User: My target is WSC domain-containing protein 2 from Holothuria leucospilota: MPAGSRPLLLLLSFPGSGNTWVRYLIERSTGIYSGSFYHDVGTGNDDSSVWRKSNPCSKTTLVVKSHGWENFDRVKSGGETCKVEGAILIIRNPYGAILAEFNRVKKGKTGTASASQFLTDEWKHFAERHSASWLKTNEKGMKIHNKLVVFYEDLVANTEYELRRMLDFLQVAHNEKRIACLMRDTVGKYKREHKELEINPYSAEINRTIDAKIRAFRESLQSNSNVELPPYESKNPS

My starting minibinder is: MYEFDDDDFDNFNFDGEDGPFTEEDFFDFIFQAERMGASLRQYLRAQGLSEETIERIIREFYRRAYAEFLRRVAERRARQ

The two are predicted to dock like this:
């Protein structure tokens, strides 16, 4: 049951950055459920059909999913007030994350938007708004003192290594049998495969907008931390 | 048939809860509402409801979400 005084730790990311996949990895490797600030249908792994809210202040889960919209200093839930005491911050290339989010919103499924939808003002405005949101969430996450930064691309490339970093941060013993079993099925339905679009959805204007947010974050990281941002900027800047 | 509990909207949050209302707060609300609506739609499809029924429920969800947003804006203005 509950640990009583377990800290409220976030699994924090801009949407489209692998949050559900990491929840799957943590839950399967530990046998302990994750929470969420939002009404979710769950990870899909146990296929919960109940739409219900979580209570982050109960402190009965290892991590609580967040996209950064909450007041981290004054969380109100279940008649209680608590505060965020730490986070795993997942950072993903915003080009990948924004595209993943557009696909999710437009189709309501795990599929992709049609190619013609990327030629619209709707897509352009979506990319602009969500690049600002990407910056805001990541900057807010970097302000959390007790944090572990995980790059989505590193997680894809070195899943077990990054998982063990997260388990160490969470101060959970490594269950070698669960981890070995999990490494046989790390992809599941939560890890998005790379698929090439038939067209390039990124105009020069969209590239400039997103690259500006990447550079702003890089400058912030250089000034305020020892974290080095991967070279996310477009390779063909205009 | 499907009814929303008063507590269903407790987790609507937006940055700046203690400060002045901003355009970013409205965008954050829209972003949250759209994601919750998508989750609700997925749940209702799993229950076997028709798309017509789902759309009626989703419209009511957005109406109630917007009412909750306005309530929180009013509360924040009362606090300055």
């Amino acid at each position: 049951m509950p640990a009583g005084s377990r800290p409220l730790l976030l699994l924090l990311s801009f949407p489209g950055s692998g949050n559900t996949w990491v929840r799957y990895l943590i839950e399967r490797s530990t046998g302990i459920y994750s929470g969420s600030f939002y009404h979710d249908v769950g990870t899909g792994n146990d296929d919960s059909s109940v739409w219900r809210k979580s209570n982050p202040c109960s402190k009965t889960t290892l991590v609580v999913k967040s996209h950064g919209w909450e007041n981290f200093d004054r969380v109100k839930s279940g008649g209680e007030t608590c505060k965020v005491e730490g986070a795993i911050l997942i950072i993903r290339n915003p080009y990948g994350a924004i595209l993943a989010e557009f696909n999710r919103v437009k189709k309501g499924k795990t599929g992709t938007a049609s190619a013609s939808q990327f030629l619209t003002d709707e897509w352009k405005h979506f990319a602009e708004r969500h690049s600002a949101s990407w910056l805001k969430t990541n900057e807010k996450g970097m302000k959390i003192h007790n944090k572990l930064v995980v790059f989505y691309e590193d997680l894809v490339a070195n899943t077990e290594y990054e998982l063990r970093r997260m388990l160490d941060f969470l101060q959970v013993a490594h269950n070698e049998k669960r981890i070995a079993c999990l490494m046989r099925d790390t992809v599941g339905k939560y890890k998005r495969e790379h698929k090439e679009l038939e067209i390039n959805p990124y105009s020069a204007e969209i590239n400039r907008t997103i690259d500006a947010k990447i550079r702003a974050f890089r400058e912030s990281l250089q000034s305020n931390s020892n974290v080095e941002l991967p070279p996310y900027e477009s390779k063909n800047p205009s | 048939m499907y009814e929303f509990d008063d507590d269903d909207f407790d987790n609507f949050n937006f940055d700046g809860e203690d400060g002045p209302f901003t355009e970013e707060d409205f965008f954050d609300f829209i972003f949250q509402a759209e994601r919750m609506g998508a989750s609700l739609r997925q749940y209702l499809r799993a229950q076997g409801l028709s798309e017509e029924t789902i759309e009626r429920i989703i419209r009511e969800f957005y109406r109630r979400a917007y009412a909750e947003f306005l309530r929180r804006v009013a509360e924040r203005r009362a606090r300055q």

Where do they meet?

Advisor: The binder's acidic opening loop runs past target F37, K53 and E70. Its first helix lies against target P15, W69 and H130, among charged neighbors such as E101, R104 and K136. All structures and binding outcomes here are computed from modeled complexes rather than measured.

User: Binder D10 forms a salt bridge with target K53, and helix residue Y43 rests on target S49, V50 and W51. Is D10→E/Y43→K an improvement?

Advisor: No, predicted binding is on par, so the starting design stays. E10 keeps the salt bridge, K43 retains only target W51, and binder D7 loses its hydrogen bond to target K53. The tyrosine's broader packing seems dispensable.

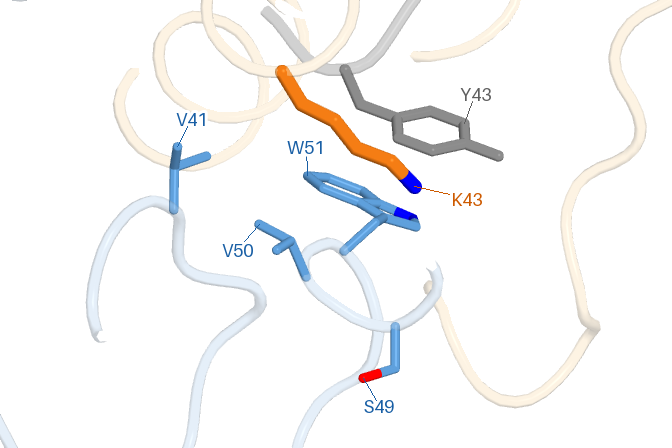
Y43→K, with the old side chain gray, the new one orange, and target V41, S49, V50 and W51 blue. The close-ups each come from a single predicted structure, whose polar contacts are dashed; the text goes by what most predictions agree on, which may be fewer bonds.

User: Loop residue D8 grazes target H39 and K53, while helix residue R45 has no steady partner. Does D8→E/R45→I sacrifice binding strength?

Advisor: No, predicted strength is preserved, and the starting design remains. The longer E8 hydrogen-bonds to target H39, while I45 makes no lasting contact. Gains may be offset by losses, including binder D10's salt bridge.

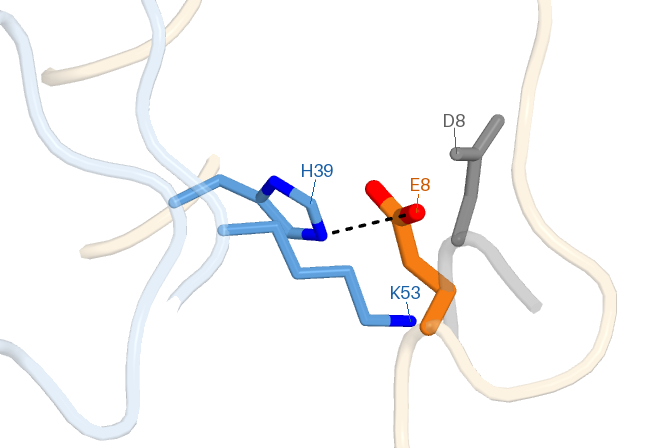
D8→E beside target H39 and K53.

User: Binder N13, in the loop, lies against target E70. Is N13→A expected to keep, gain or lose binding?

Advisor: It is predicted to gain a great deal, and becomes the best design so far. A13 only brushes target W69, but binder D10 and N11 now lean on target K76, with N11 hydrogen-bonding to its backbone. The smaller side chain probably lets the loop settle more favorably.

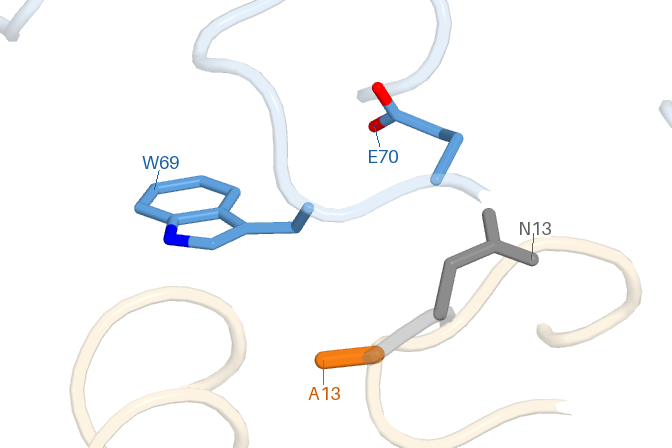
N13→A beside target W69 and E70.

User: With A13 carried forward, loop residue F12 skims target W69 and helix residue Q42 touches target V41. Is F12→I/Q42→E likely to be harmful?

Advisor: Yes, it is predicted to be very harmful. I12 has no stable contact, and E42 stays on target V41. Binder N11 loses its packing against target K76, and binder D15 its salt bridge there. A charge beside valine may be costly, but this variant cannot separate the substitutions.

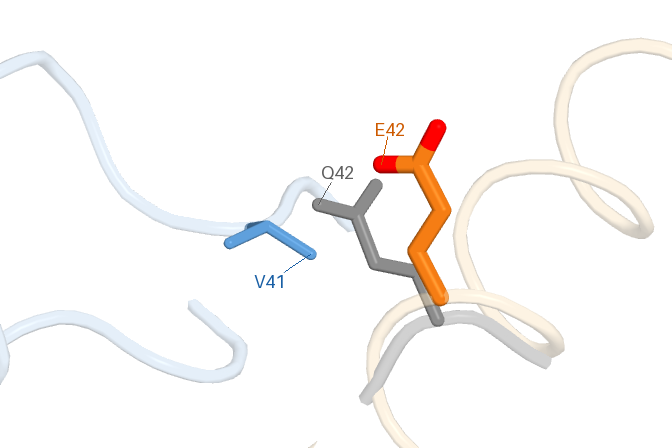
Q42→E beside target V41.

User: Binder N11 nestles against target F37 and K76 and hydrogen-bonds to the K76 backbone. Does N11→K bind more tightly or more loosely than the best design so far?

Advisor: Far more loosely, the models predict. K11 only grazes target K53, and binder D10 and D15 also let go of target K76. Lysine probably cannot reproduce the short amide's hydrogen bond, and its charge may be unwelcome among the target's lysines.

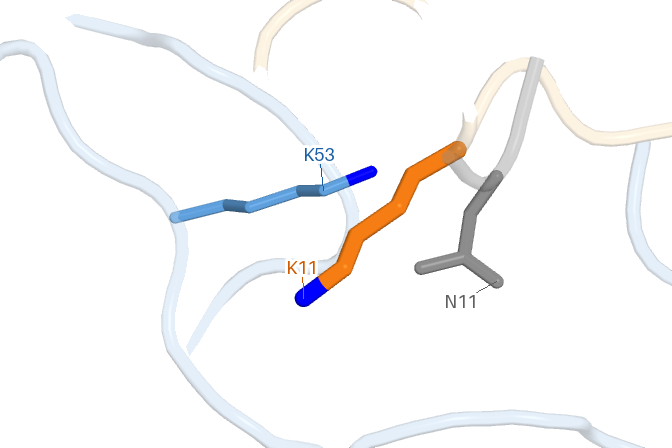
N11→K near target K53, with the old binder laid onto the new pose.

User: Helix residue F31 sits among target F14, P15, W69, E101, H130 and S133. I only have budget for variants that improve binding. Does F31→A qualify?

Advisor: It doesn't; predicted binding goes down. The pose shifts, and A31 reaches only target R129 and H130. New salt bridges form elsewhere, but apparently do not make up for removing a large ring from a partly aromatic pocket.

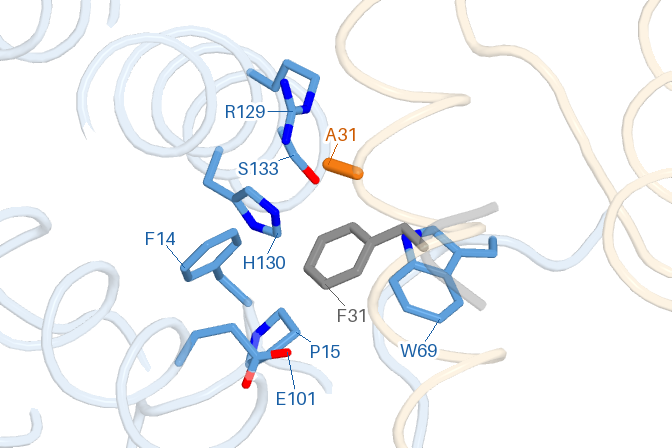
F31→A among target F14, P15, W69, E101, R129, H130 and S133.

User: Binder N11 contacts target F37 and K76, and helix residue F27 rests on target R129 and H130. Does N11→K/F27→N improve on the best design so far?

Advisor: No, it is a large predicted step backward. No reliable pose emerges, so there are no contacts to interpret. N11→K is very damaging alone, which leaves the share of F27→N unknown.

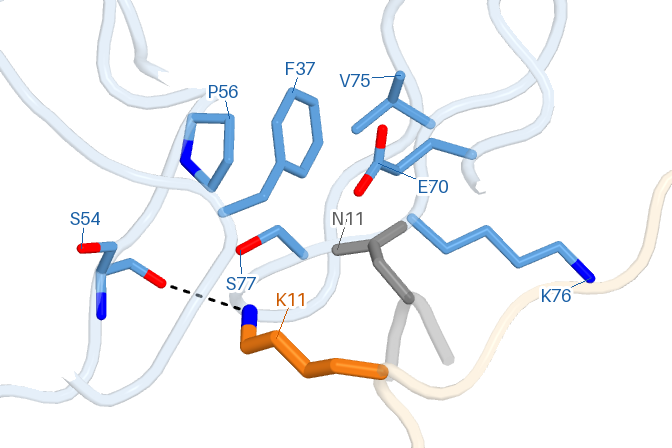
N11→K with nearby target residues including F37, E70 and K76.

User: Does F27→P/R45→M sacrifice strength? It replaces the same ring on target R129 and H130, plus the binder's unengaged R45.

Advisor: Yes, predicted strength falls sharply, and the binder cannot be placed with confidence. Proline lacks the backbone hydrogen a helix relies on and may distort this one, though neither substitution is tested alone.

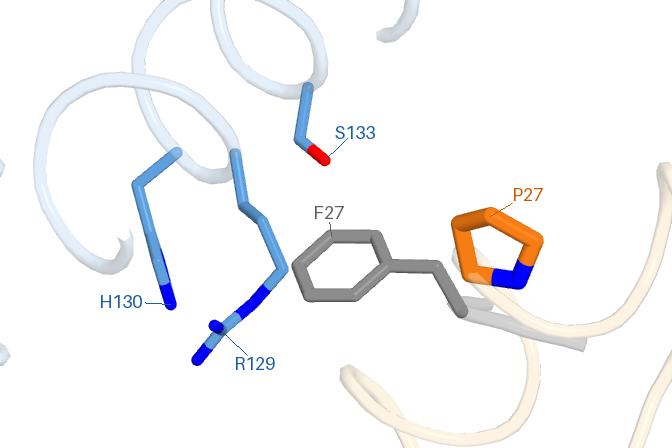
F27→P beside target R129, H130 and S133.

User: Binder F31 fills the pocket by target W69 and H130. A helical turn away, R35 touches target P15, W69 and R104 and pairs with E101, close to the positive charges of K65 and R104. Should F31→A/R35→Y keep, gain or lose binding?

Advisor: It is expected to gain, and becomes the best design so far. The pose shifts, with A31 against target H130. Y35 fits among target P15, Y38, H67, W69 and R104, hydrogen-bonding to D40, K65 and H67, with a backbone hydrogen bond to R104 as well.

Since F31→A alone is unfavorable, R35→Y accounts for the recovery. A neutral ring with a hydroxyl plausibly relieves charge repulsion while suiting both aromatic and polar neighbors. Whether it needs the small A31 is untested.

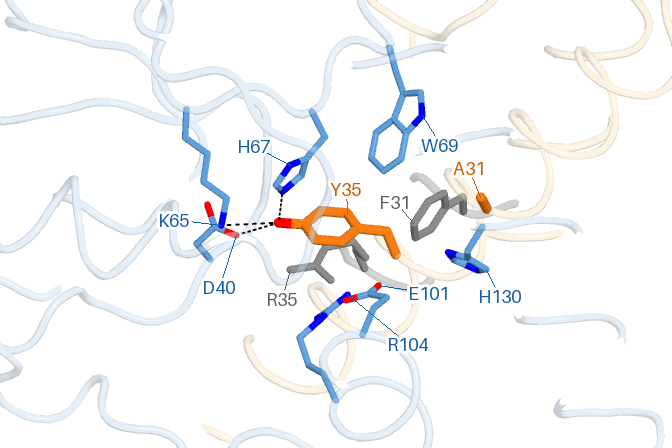
F31→A/R35→Y among target D40, K65, H67, W69, E101, R104 and H130.

User: The binder now carries A13, A31 and Y35. Its F12 still only skims target W69. Is F12→I likely to be harmful?

Advisor: No, it is predicted to be neutral, and is not kept. I12 finds no steady partner, but there is little contact to lose. This casts suspicion on Q42→E in the earlier pair, although the background has changed.

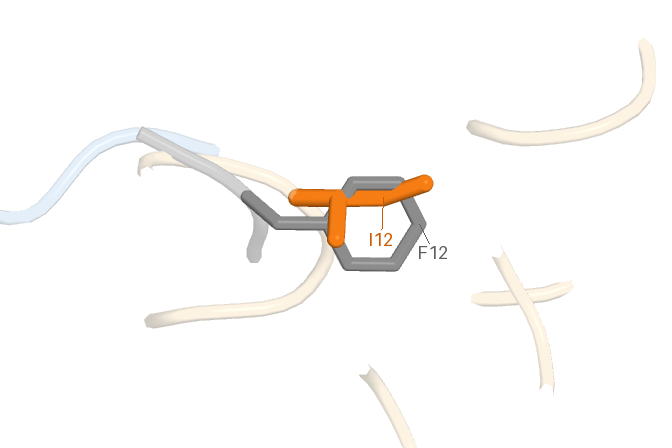
F12→I, with no target residue close enough to be drawn.

User: Binder N11 now lies against target F37 and E70, still bonded to the K76 backbone. In this setting, does N11→K bind more tightly or more loosely?

Advisor: More loosely again, by prediction. K11 makes only glancing contact with target K53 and W69, and binder D10 leaves target K76. The asparagine appears to anchor the loop in either pose.

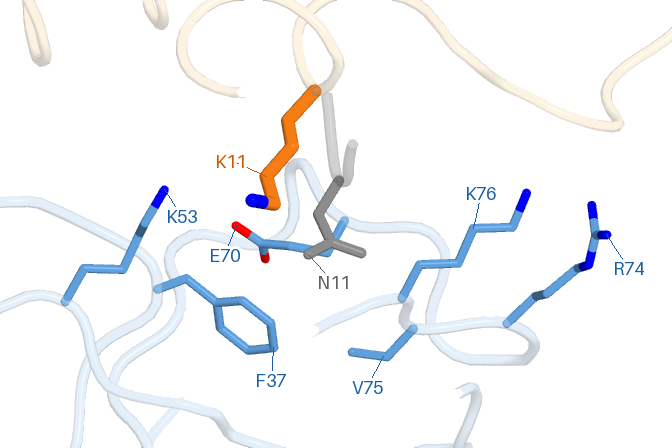
N11→K with nearby target residues including F37, K53, E70 and K76.

User: Binder F12 brushes target W69, and helix residue S39 hydrogen-bonds to target R104. Does F12→I/S39→N qualify for my improvements-only budget?

Advisor: It doesn't; predicted binding is flat. I12 is unengaged, while N39 keeps the bond to target R104, adds one to the target H39 backbone and touches target W51. Binder D10 loses target K76, which may offset those gains.

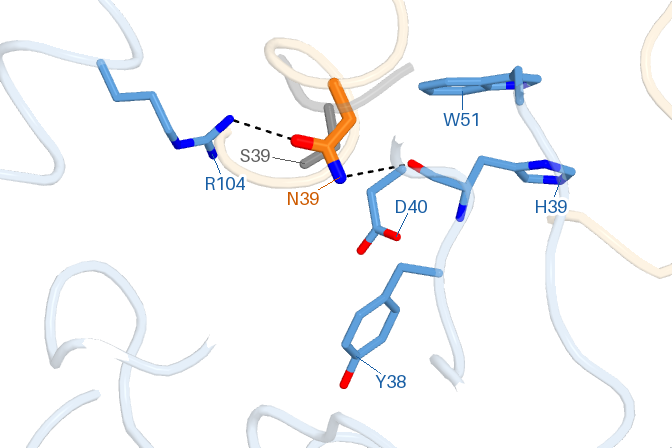
S39→N among target Y38, H39, D40, W51 and R104.

User: Is N11→I an improvement? It replaces the loop amide that contacts target F37, E70 and the K76 backbone.

Advisor: No, it is a predicted step backward. I11 lies against target Y38 and K53 instead, and its side chain cannot hydrogen-bond. With both lysine and isoleucine faring worse, the likely common cause is loss of the amide's fit.

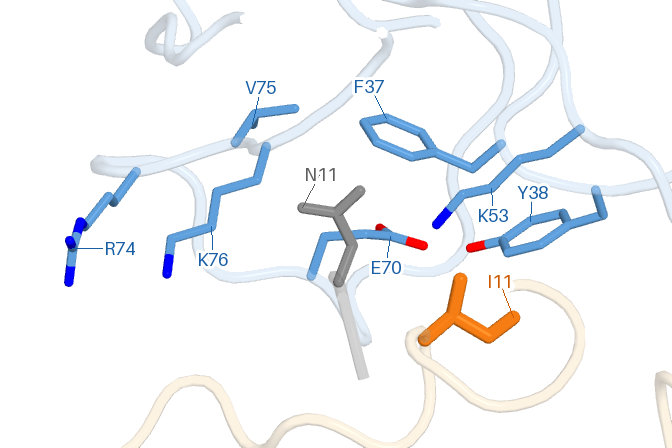
N11→I with nearby target residues including F37, Y38, K53 and K76.

User: Loop residue D8 now forms a salt bridge with target K53. Does D8→Y sacrifice binding strength?

Advisor: Yes, predicted strength drops. Y8 rests on target H39, and binder A31 loses contact with target H130. Binder D7 takes over the pairing with target K53, but that seems an incomplete replacement for an acid at position 8.

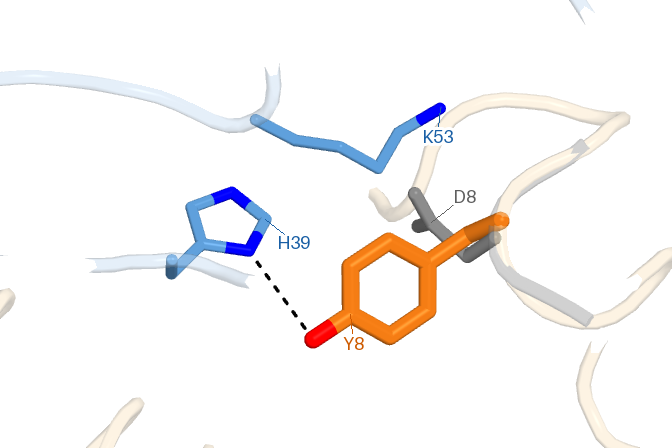
D8→Y beside target H39 and K53.

User: Helix residue A38 sits against target V105. Is A38→G expected to keep, gain or lose binding?

Advisor: It is expected to lose binding. G38 hardly reaches target R104 and V105, and binder N11 loses its hold on target E70 and K76. Glycine removes a methyl group suited to valine and may also loosen the helix.

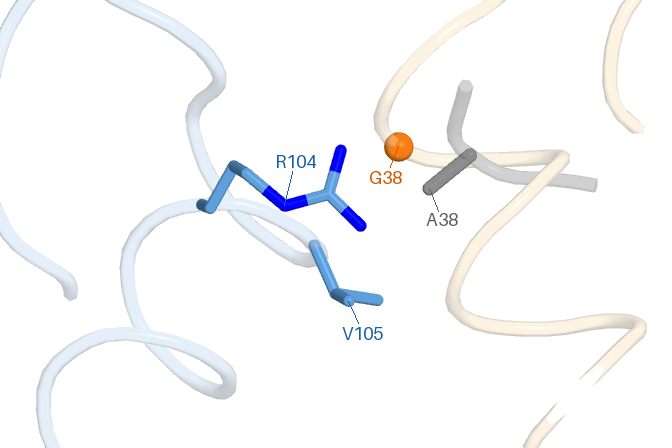
A38→G beside target R104 and V105.

User: Loop residue G19 has no steady target contact, and helix residue Q32 leans on target W69. Is G19→N/Q32→F likely to be harmful?

Advisor: Yes, harm is predicted. N19 stays unengaged and F32 still meets target W69, but binder F27 loses target A132 and binder A31 loses target H130. The bulkier ring may nudge the helix, or the loop may need glycine's flexibility; either substitution could be responsible.

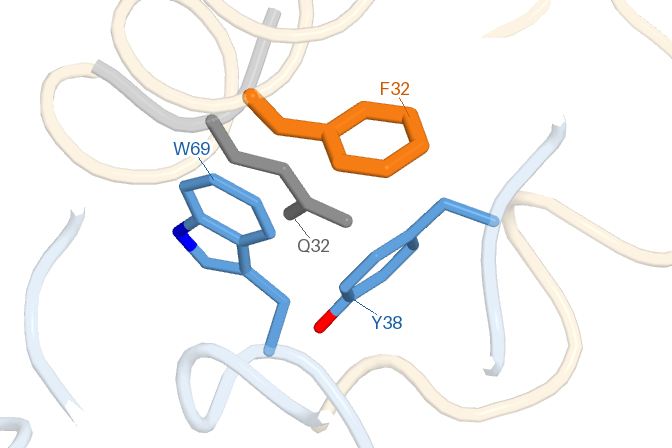
Q32→F beside target Y38 and W69.

User: Binder A38 touches target V105, and binder S39 hydrogen-bonds to target R104. Does A38→W/S39→A earn a place in my budget?

Advisor: It doesn't; predicted binding goes down. W38 lies on target R104 instead, and A39, lacking the hydroxyl, merely grazes target H39. Binder Y35 also loses its backbone hydrogen bond to target R104. Crowding by tryptophan, the missing serine bond, or both could explain it.

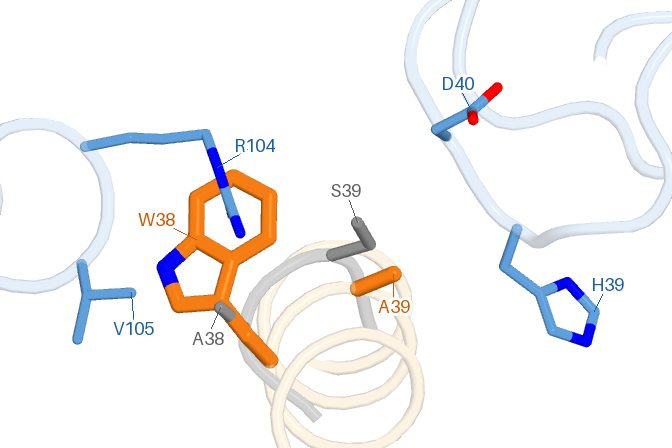
A38→W/S39→A among target H39, D40, R104 and V105.

User: Which design is best overall?

Advisor: The N13→A/F31→A/R35→Y variant, predicted to bind far better than the start, with a confidently modeled interface: MYEFDDDDFDNFAFDGEDGPFTEEDFFDFIAQAEYMGASLRQYLRAQGLSEETIERIIREFYRRAYAEFLRRVAERRARQ

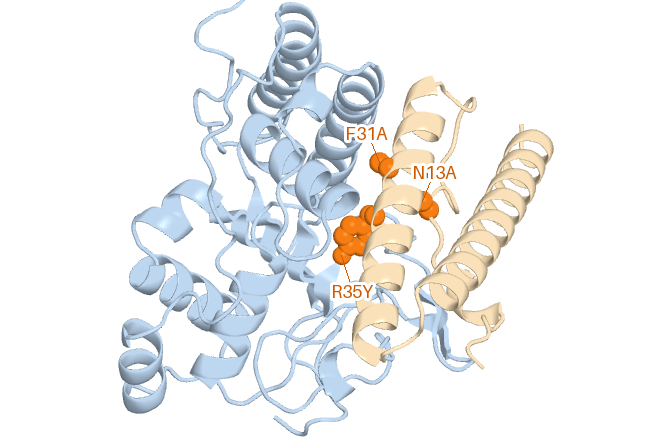
The whole final complex, with the target pale blue, the binder pale orange and side chains that differ from the start as orange spheres.

User: What does this target want from a binder?

Advisor: The predictions favor a helix anchored by tyrosine at 35, whose ring and hydroxyl suit the pocket around target D40, K65, H67 and W69. Alanine at 31 works alongside that tyrosine, but is costly with arginine at 35. Binder F27 and E34 support the helix near target R129, alanine at 38 suits target V105, and either serine or asparagine at 39 can hydrogen-bond to target R104.

In the binder's loop, they favor a small alanine at 13, asparagine at 11 to hold the target K76 backbone, and an acid at 8 facing target K53. Position 12 tolerates isoleucine.

They argue against lysine or isoleucine at 11, tyrosine at 8 and glycine at 38. Replacing F27, or introducing N19, F32, W38, A39 or E42 into the binder, also looks risky, though that evidence comes only from paired substitutions.